Scientist: The target is a STAS domain-containing protein from Spartinivicinus: MEAAGSHSGEVDVMTIMTTVTNDEVIIHLGKTFKSCDVAAFVEAYCKHSSSKRLIINLEKTEYISSSALGLFINLKNHLSGGPLRFINGSDFIKKLFSPTGLDERYFIEYAASA

The starting minibinder is: GEEEIEKLVEELMKLSEEELKKELYRLAKERLGVDLKDLVDEFVDIAFKRKQSPYIKRMLIKFVVEYIFNPKLRKAINN

A model of the two together, with the target as the first chain:
């Protein structure tokens, strides 16, 4: 993979925020995740060592498209570094993931209720 | 365009599980030269084993159709 972006300017081709540690890559999704965001997501995921755990933070996420759901299902077939994990999922995410069986196949931590 | 995708998804929603797999294999072979059997089988199996929501079934079918017809999406996912 060639370094894709110029990071010298304010030109933002990517809106996906990441947090990277020695062991983890955390990708922070925004309010919506649509088909136009897939390329940025995959690029963010592919930048980092495959040995790191991939974590998707859904704290702000209120909507995901068919492309996003399909991407997540497809990713489970290609991860070598451990299961895909979702954190901070809302009630919307619970309702979306339960019928697909994703919550049975992944480590999903829903947002804490008070 | 998107109108064509939505119309195709609506027609595909009417098919039985076996008919849907066969039609998606056909579309994949026609457009890509491969039937995408593993992807099609997994997504259709999920769409029919749950049978809980037409909304979720539509999302799964729409993804497969978009994957077949949208080269930018395929490139993004496979990159």
């Amino acid at each position: 993979m060639e370094a894709a972006g110029s990071h010298s300017g304010e030109v933002d081709v990517m809106t996906i925020m990441t947090t990277v540690t020695n062991d983890e890559v955390i990708i922070h999704l925004g309010k919506t995740f649509k088909s136009c965001d897939v390329a940025a997501f995959v690029e963010a995921y592919c930048k980092h060592s495959s040995s790191k755990r991939l974590i998707i933070n859904l704290e702000k996420t209120e909507y995901i498209s068919s492309s996003a759901l399909g991407l997540f299902i497809n990713l489970k077939n290609h991860l070598s570094g451990g299961p895909l994990r979702f954190i901070n999922g809302s009630d919307f995410i619970k309702k979306l993931f339960s019928p697909t069986g994703l919550d049975e196949r992944y480590f999903i931590e829903y947002a804490a209720s008070a | 365009g998107e109108e064509e995708i939505e119309k195709l998804v609506e027609e595909l929603m009417k098919l039985s599980e076996e008919e849907l797999k066969k039609e998606l294999y056909r579309l994949a072979k026609e457009r890509l030269g491969v039937d995408l059997k593993d992807l099609v089988d997994e997504f259709v199996d999920i769409a029919f084993k749950r049978k809980q929501s037409p909304y979720i079934k539509r999302m799964l079918i729409k993804f497969v159709v978009e994957y077949i017809f949208n080269p930018k999406l395929r490139k993004a996912i496979n990159n």

Nothing here is measured, as all structures and effects on binding are computed predictions.

The first trial is E42F. In the binder's third helix, E42 forms a salt bridge with target K76 and a hydrogen bond to N77. Should I worry about replacing it?

Colleague: Yes, binding is predicted to worsen. The variant has no reliable modelled placement, so its contacts are unknown. Phenylalanine cannot make those polar bonds and, in this background, apparently offers too little in return. The starting design remains the parent, on which the next trial builds.

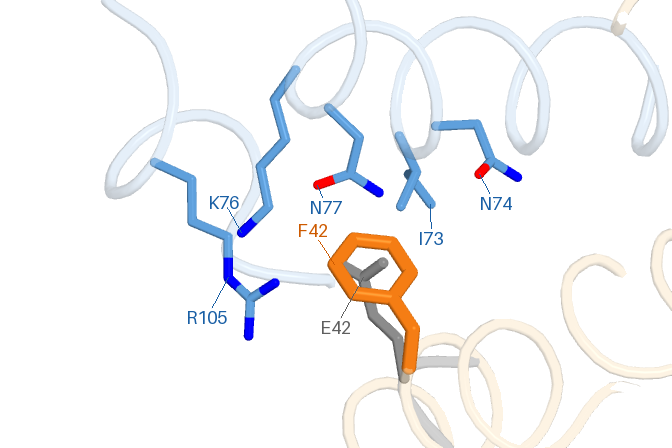
E42F beside target I73, N74, K76, N77 and R105, with the old side chain gray, the new one orange and target residues blue. Only one of the repeated predictions is pictured each time, with dashes for its possible hydrogen bonds; only those that persist from model to model count as bonds in the text.

Scientist: Next come L39F and Q52V. Binder L39, in helix 3, grazes target N74, while loop residue Q52 just reaches target P99. Is binding lower or higher afterward?

Colleague: Much higher, by prediction. V52 now rests against target P99, while F39 still only brushes N74. A compact nonpolar valine plausibly suits the proline ring better than glutamine does, though neither substitution can be credited separately. Both enter the parent.

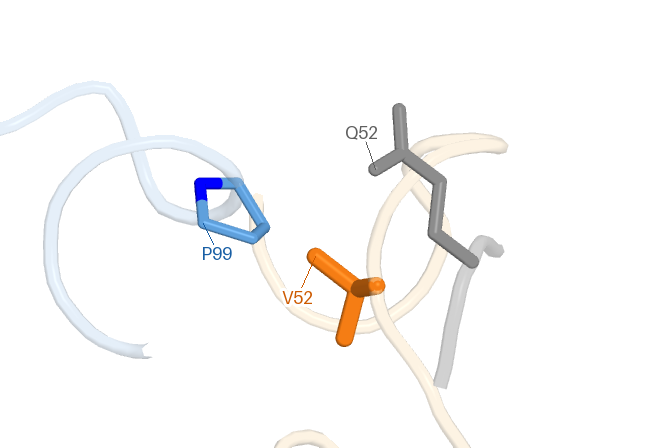
Q52V beside target P99.

Scientist: Binder F63, in helix 4, lies against target S66, S67 and G70, and I77, in helix 5, meets target L71. Does F63M with I77K improve binding?

Colleague: No, it is predicted to bind far worse, with no dependable bound arrangement. Methionine lacks the flat ring, and lysine brings charge to a nonpolar contact. Either could be responsible, and neither is kept.

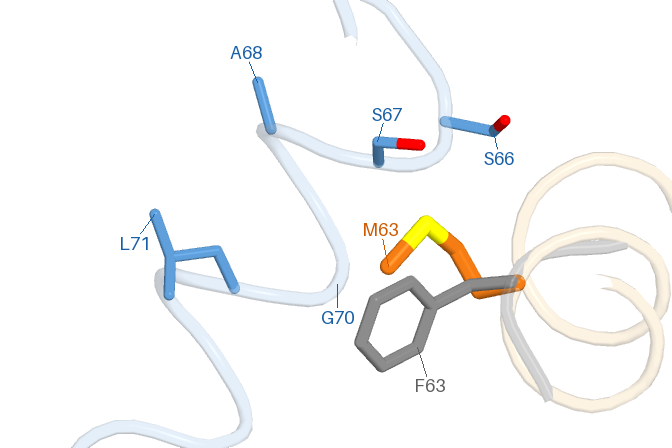
F63M overlaid on the parent's pose, with target S66, S67, A68, G70 and L71.

Scientist: Should F63L alone, changing that same contact with target S66, S67 and G70, bind worse than the parent?

Colleague: Yes, far worse in the prediction, and its position on the target becomes uncertain. Glycine has no side chain, so target G70 probably leaves a shallow surface that a broad ring covers well. Leucine's hydrophobicity seems insufficient, and F63 stays.

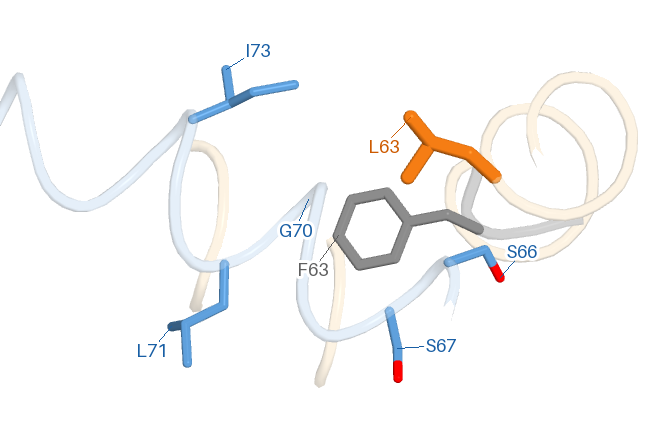
F63L near target S66, S67, G70, L71 and I73.

Scientist: Binder F43, in helix 3, also sits against target G70, as well as I73. Before I put F43W on an order sheet, does it hurt binding?

Colleague: Yes, predicted binding suffers badly, and no convincing complex emerges. Tryptophan is still aromatic, but its larger double ring may not fit where the helices approach closely. The parent keeps F43.

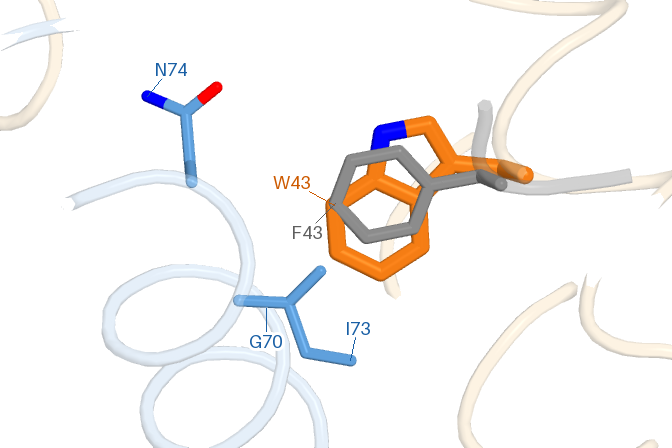
F43W with target G70, I73 and N74.

Scientist: Binder L60, in helix 4, contacts target L69. Should I be concerned that L60F might wreck binding?

Colleague: Yes, a large loss is predicted, so L60 stays. There is no trustworthy bound structure to inspect, but a rigid, bulkier ring could crowd the target or disturb the binder's own packing.

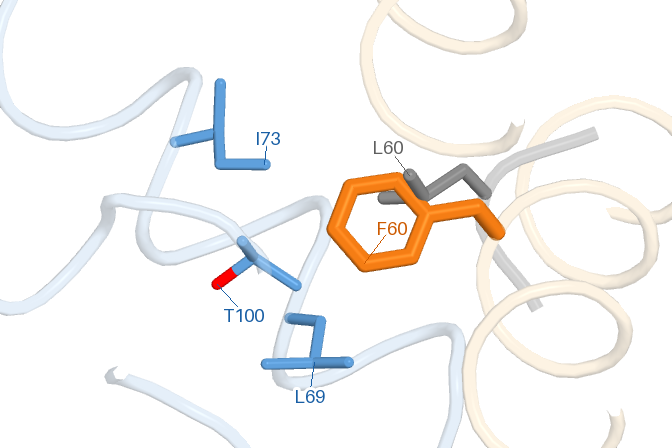
L60F near target L69, I73 and T100.

Scientist: Now E42F returns, together with N79Q. In this parent, binder E42 forms salt bridges with target K76 and R105, and the terminal N79 skims target V42. Is binding lower or higher?

Colleague: Higher, according to the prediction, and both substitutions carry forward. F42 trades the salt bridges for packing against target I73. Q79 leans on target V42 and hydrogen-bonds to the backbone of A39. Elsewhere, binder I46 loses target I73, while binder R50 gains a hydrogen bond to the target's P99 backbone, contact with T100 and a salt bridge with E104.

Since E42F alone was unfavorable earlier, the difference could come from glutamine's longer reach, from the parent now carrying F39 and V52, or from both.

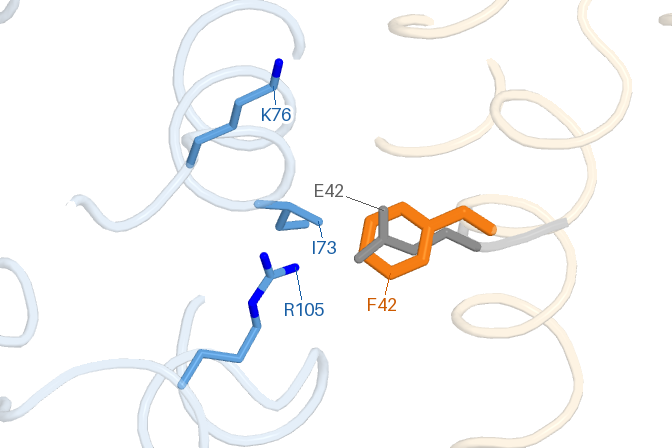
E42F with target I73, K76 and R105.

Scientist: F42Q with R50Y changes the binder's ring on target I73 and its loop arginine at target P99, T100 and E104. Does that make it bind better?

Colleague: No, computed binding falls sharply, leaving no clear docking position. Tyrosine cannot replace arginine's positive charge opposite target E104, and glutamine is a more polar partner for I73. Either might explain the loss, and the parent is unchanged.

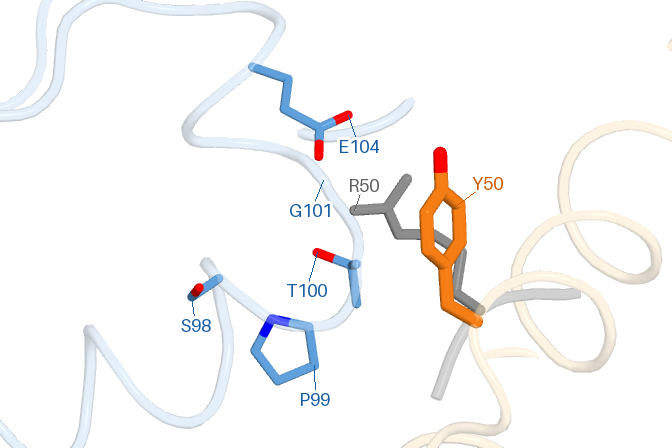
R50Y overlaid on the parent's pose, with target S98, P99, T100, G101 and E104.

Scientist: In binder helix 4, Y55 rests on target L96, and L60 now lightly touches target I73. Should the variant with Y55P and L60K bind worse than the parent?

Colleague: Yes, it is expected to be far worse, and its placement is unresolved. Proline removes the aromatic contact and constrains the backbone, while lysine puts charge near a nonpolar surface. Their effects cannot be separated, and both are dropped.

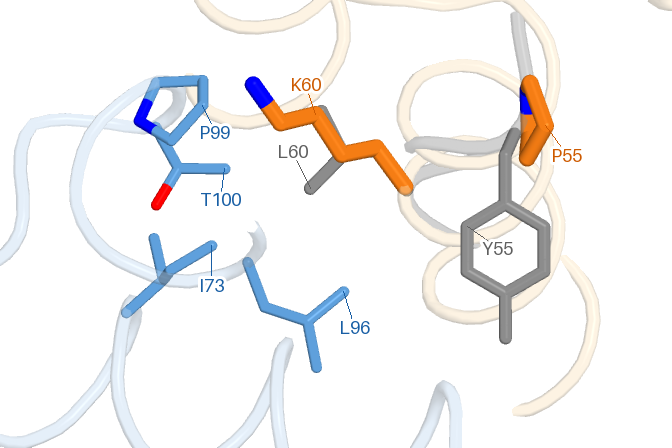
L60K and Y55P overlaid on the parent's pose, with target I73, L96, P99 and T100.

Scientist: F43W comes up again, with binder F43 now against target G70, I73 and N74. Before it goes on an order, does it hurt in this background?

Colleague: Yes, predicted binding again drops steeply, without a credible bound arrangement. The same result in two parents strengthens the inference that this space suits phenylalanine and cannot take the larger ring. F43 remains.

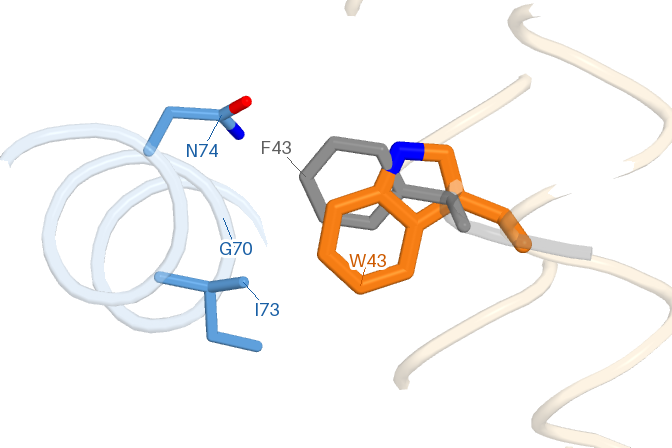
F43W beside target G70, I73 and N74.

Scientist: Binder M59, in helix 4, lies along target S65, S66 and L69. I'm worried M59I might spoil binding. Should I be?

Colleague: Yes, it is predicted to worsen greatly, and the new contacts cannot be assigned. Isoleucine is similar in size but branches beside the backbone, so it probably cannot follow the surface as flexible methionine does. M59 is retained.

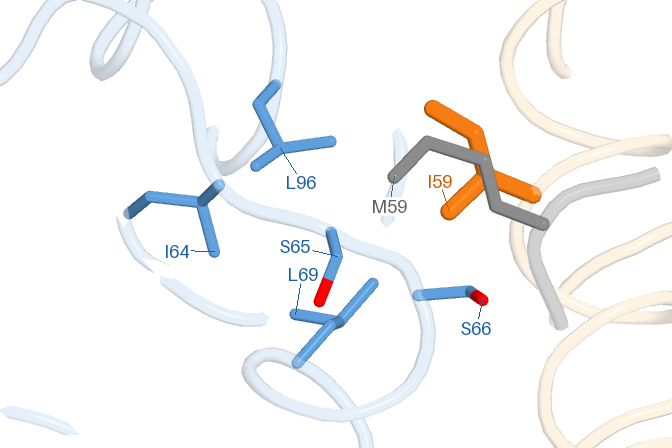
M59I near target I64, S65, S66, L69 and L96.

Scientist: Y55I and F63Q replace the binder's rings on target L96 and on the S66, S67 and G70 patch, respectively. Does binding end up lower or higher?

Colleague: Far lower in the prediction, with no settled complex, so neither is kept. Glutamine fits the pattern of losses whenever binder F63 is replaced, although Y55I may contribute too.

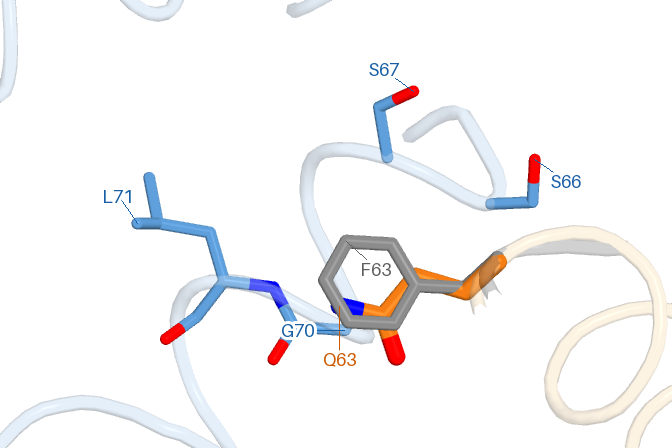
F63Q overlaid on the parent's pose, with target S66, S67, G70 and L71.

Scientist: Binder F43 covers target G70, I73 and N74, while A76, in helix 5, nestles against target V38 and A39. Does F43L with A76Q bind better?

Colleague: No, it is modelled as much worse and cannot be placed reliably. Leucine may underfill the ring's space, and glutamine may be too large for alanine's close fit. Either would be a plausible cause, and the parent stands.

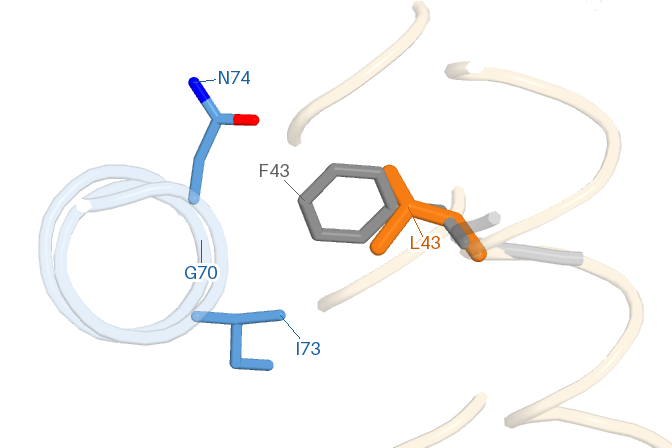
F43L overlaid on the parent's pose, with target G70, I73 and N74.

Scientist: Next are M59L and I77L. Binder M59 meets target S65, S66 and L69, and I77 now only brushes target V38, V42, L71 and N74. Should this variant bind worse than the parent?

Colleague: Yes, it is predicted to be worse. L59 keeps target S66 and L69 but loses S65. L77 settles against target V38 and L71 and makes a backbone hydrogen bond with H78. Losing methionine's reach may outweigh those gains, though the contacts alone don't establish that. Neither substitution is carried forward.

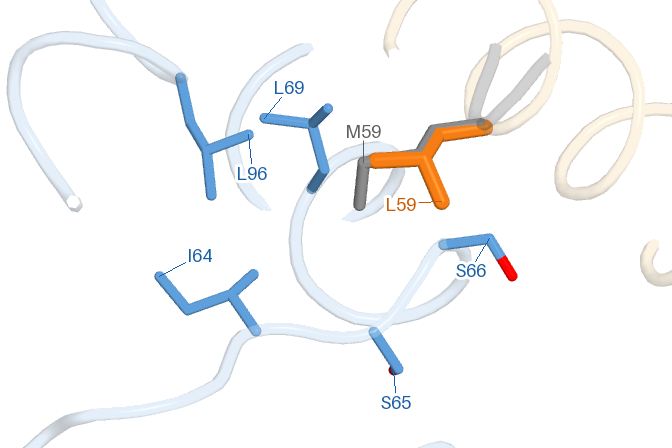
M59L with target I64, S65, S66, L69 and L96.

Scientist: Binder I56, in helix 4, sits against target L96 and P99. Before I list I56M for ordering, does it harm binding?

Colleague: Yes, the computed loss is large, and the bound geometry is uncertain. This spot may need isoleucine's compact, branched shape, which a longer and more flexible methionine would not reproduce. I56 stays.

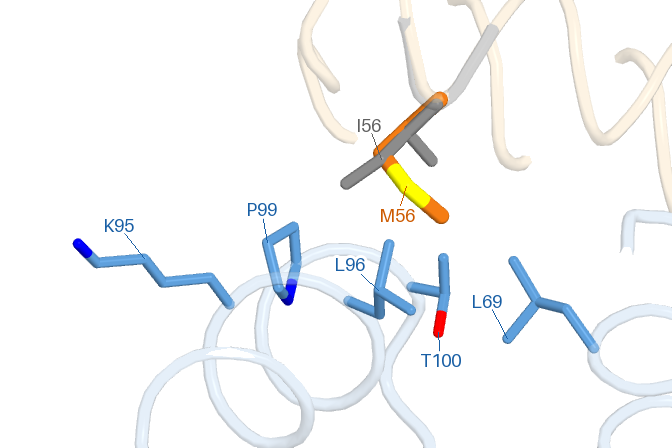
I56M overlaid on the parent's pose, with target L69, K95, L96, P99 and T100.

Scientist: Binder F42 contacts target I73, and F63 covers target S66, S67 and G70. Is F42L with F63I cause for worry?

Colleague: Yes, binding is predicted to be far weaker, with no well-defined complex, and the pair is dropped. Earlier losses at binder position 63 make F63I the likelier cause, but this trial cannot show what F42L does alone.

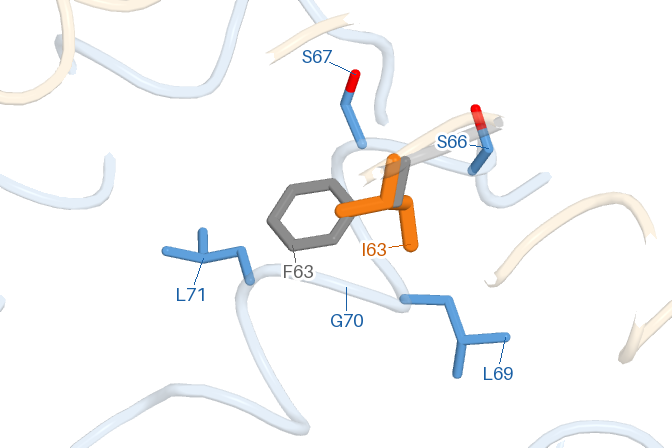
F63I overlaid on the parent's pose, with target S66, S67, L69, G70 and L71.

Scientist: Binder Q79 hydrogen-bonds to the target's A39 backbone and lies against V42. Is binding lower or higher after Q79T?

Colleague: Lower, by prediction. T79 only grazes target V42 and C46, and the hydrogen bond is gone. Threonine is polar too, but probably too short to reach that backbone. The parent keeps Q79.

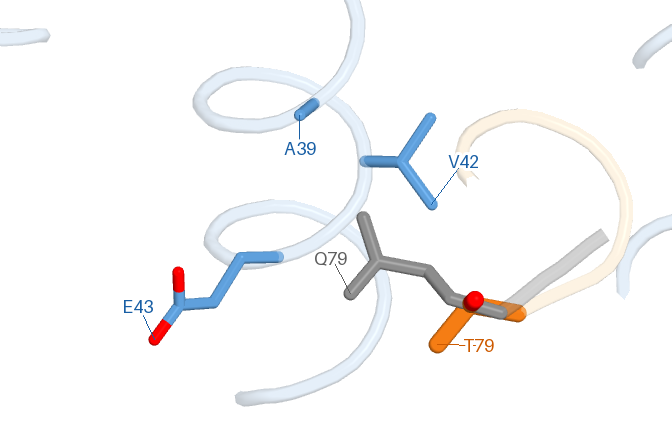
Q79T beside target A39, V42 and E43.

Scientist: M59K changes the binder's contact with target S65, S66 and L69, and Q79N changes its hold on target A39 and V42. Do they improve binding together?

Colleague: No, predicted binding is much poorer, and no dependable placement is found. Lysine is long and flexible like methionine, but would bring charge near target L69. Asparagine keeps the amide with less reach. Both could contribute, and neither is adopted.

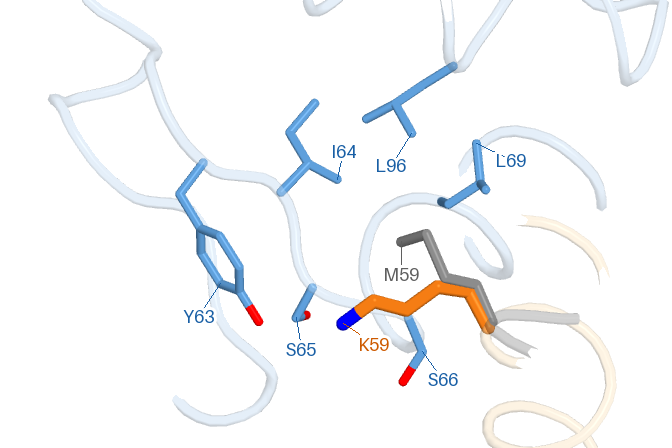
M59K overlaid on the parent's pose, with target Y63, I64, S65, S66, L69 and L96.

Scientist: Take F42L alone, where the binder's ring rests on target I73. Should that bind worse than the parent?

Colleague: No, it is predicted to bind better, and it becomes the parent. L42 keeps the contact with target I73. Binder F39 now packs against target N74, binder I46 regains I73, and binder R50 adds packing against P99. The smaller side chain may let its neighbors settle closer. This also points to F63I as the problem in the earlier pair.

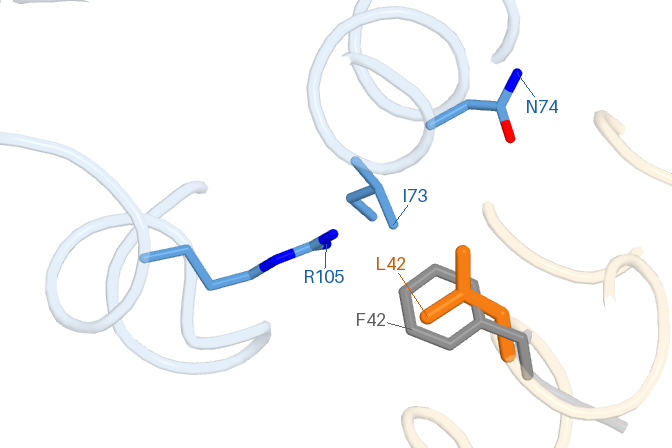
F42L with target I73, N74 and R105.

Scientist: Which design is best overall?

Colleague: That one, carrying L39F, E42L, Q52V and N79Q. It has a confidently modelled interface and is predicted to bind far better than the start. Its sequence is: GEEEIEKLVEELMKLSEEELKKELYRLAKERLGVDLKDFVDLFVDIAFKRKVSPYIKRMLIKFVVEYIFNPKLRKAINQ

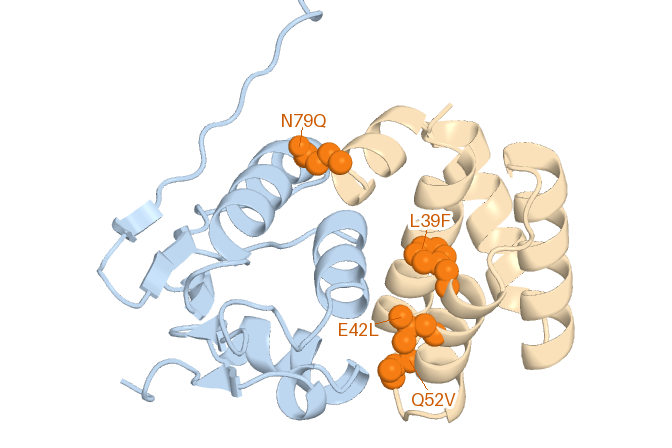
The whole final complex, with the target pale blue, the binder pale orange and side chains that differ from the start as orange spheres.

Scientist: So what does this target want from a binder?

Colleague: The predictions favor a closely fitted nonpolar face against the target helix running from S66 to N74. On the binder, that means phenylalanine at 43 and 63 over target G70, flexible methionine at 59 along target S65, S66 and L69, and leucine at 60. Binder L42 and I46 cover target I73, with leucine preferred to phenylalanine at 42, and binder F39 meets target N74.

To one side, they favor branched binder I56 and V52 around target P99, with the positive R50 reaching target E104. To the other, binder L73, A76 and I77 cover target V38, A39 and L71, and glutamine at 79 is long enough to bond to the target's A39 backbone. Binder K62 touches target S66, and E66 hydrogen-bonds to S66 and S67, though no trial tests them.

They argue against replacing binder F63, enlarging F43 or L60, swapping isoleucine and methionine at 56 or 59, and shortening Q79. Lysine at 59, 60 or 77 also looks unfavorable, as does replacing R50, Y55 or A76, but that evidence comes only from paired substitutions. At the center of this interface, predicted binding appears to depend on each side chain's shape as well as its hydrophobicity.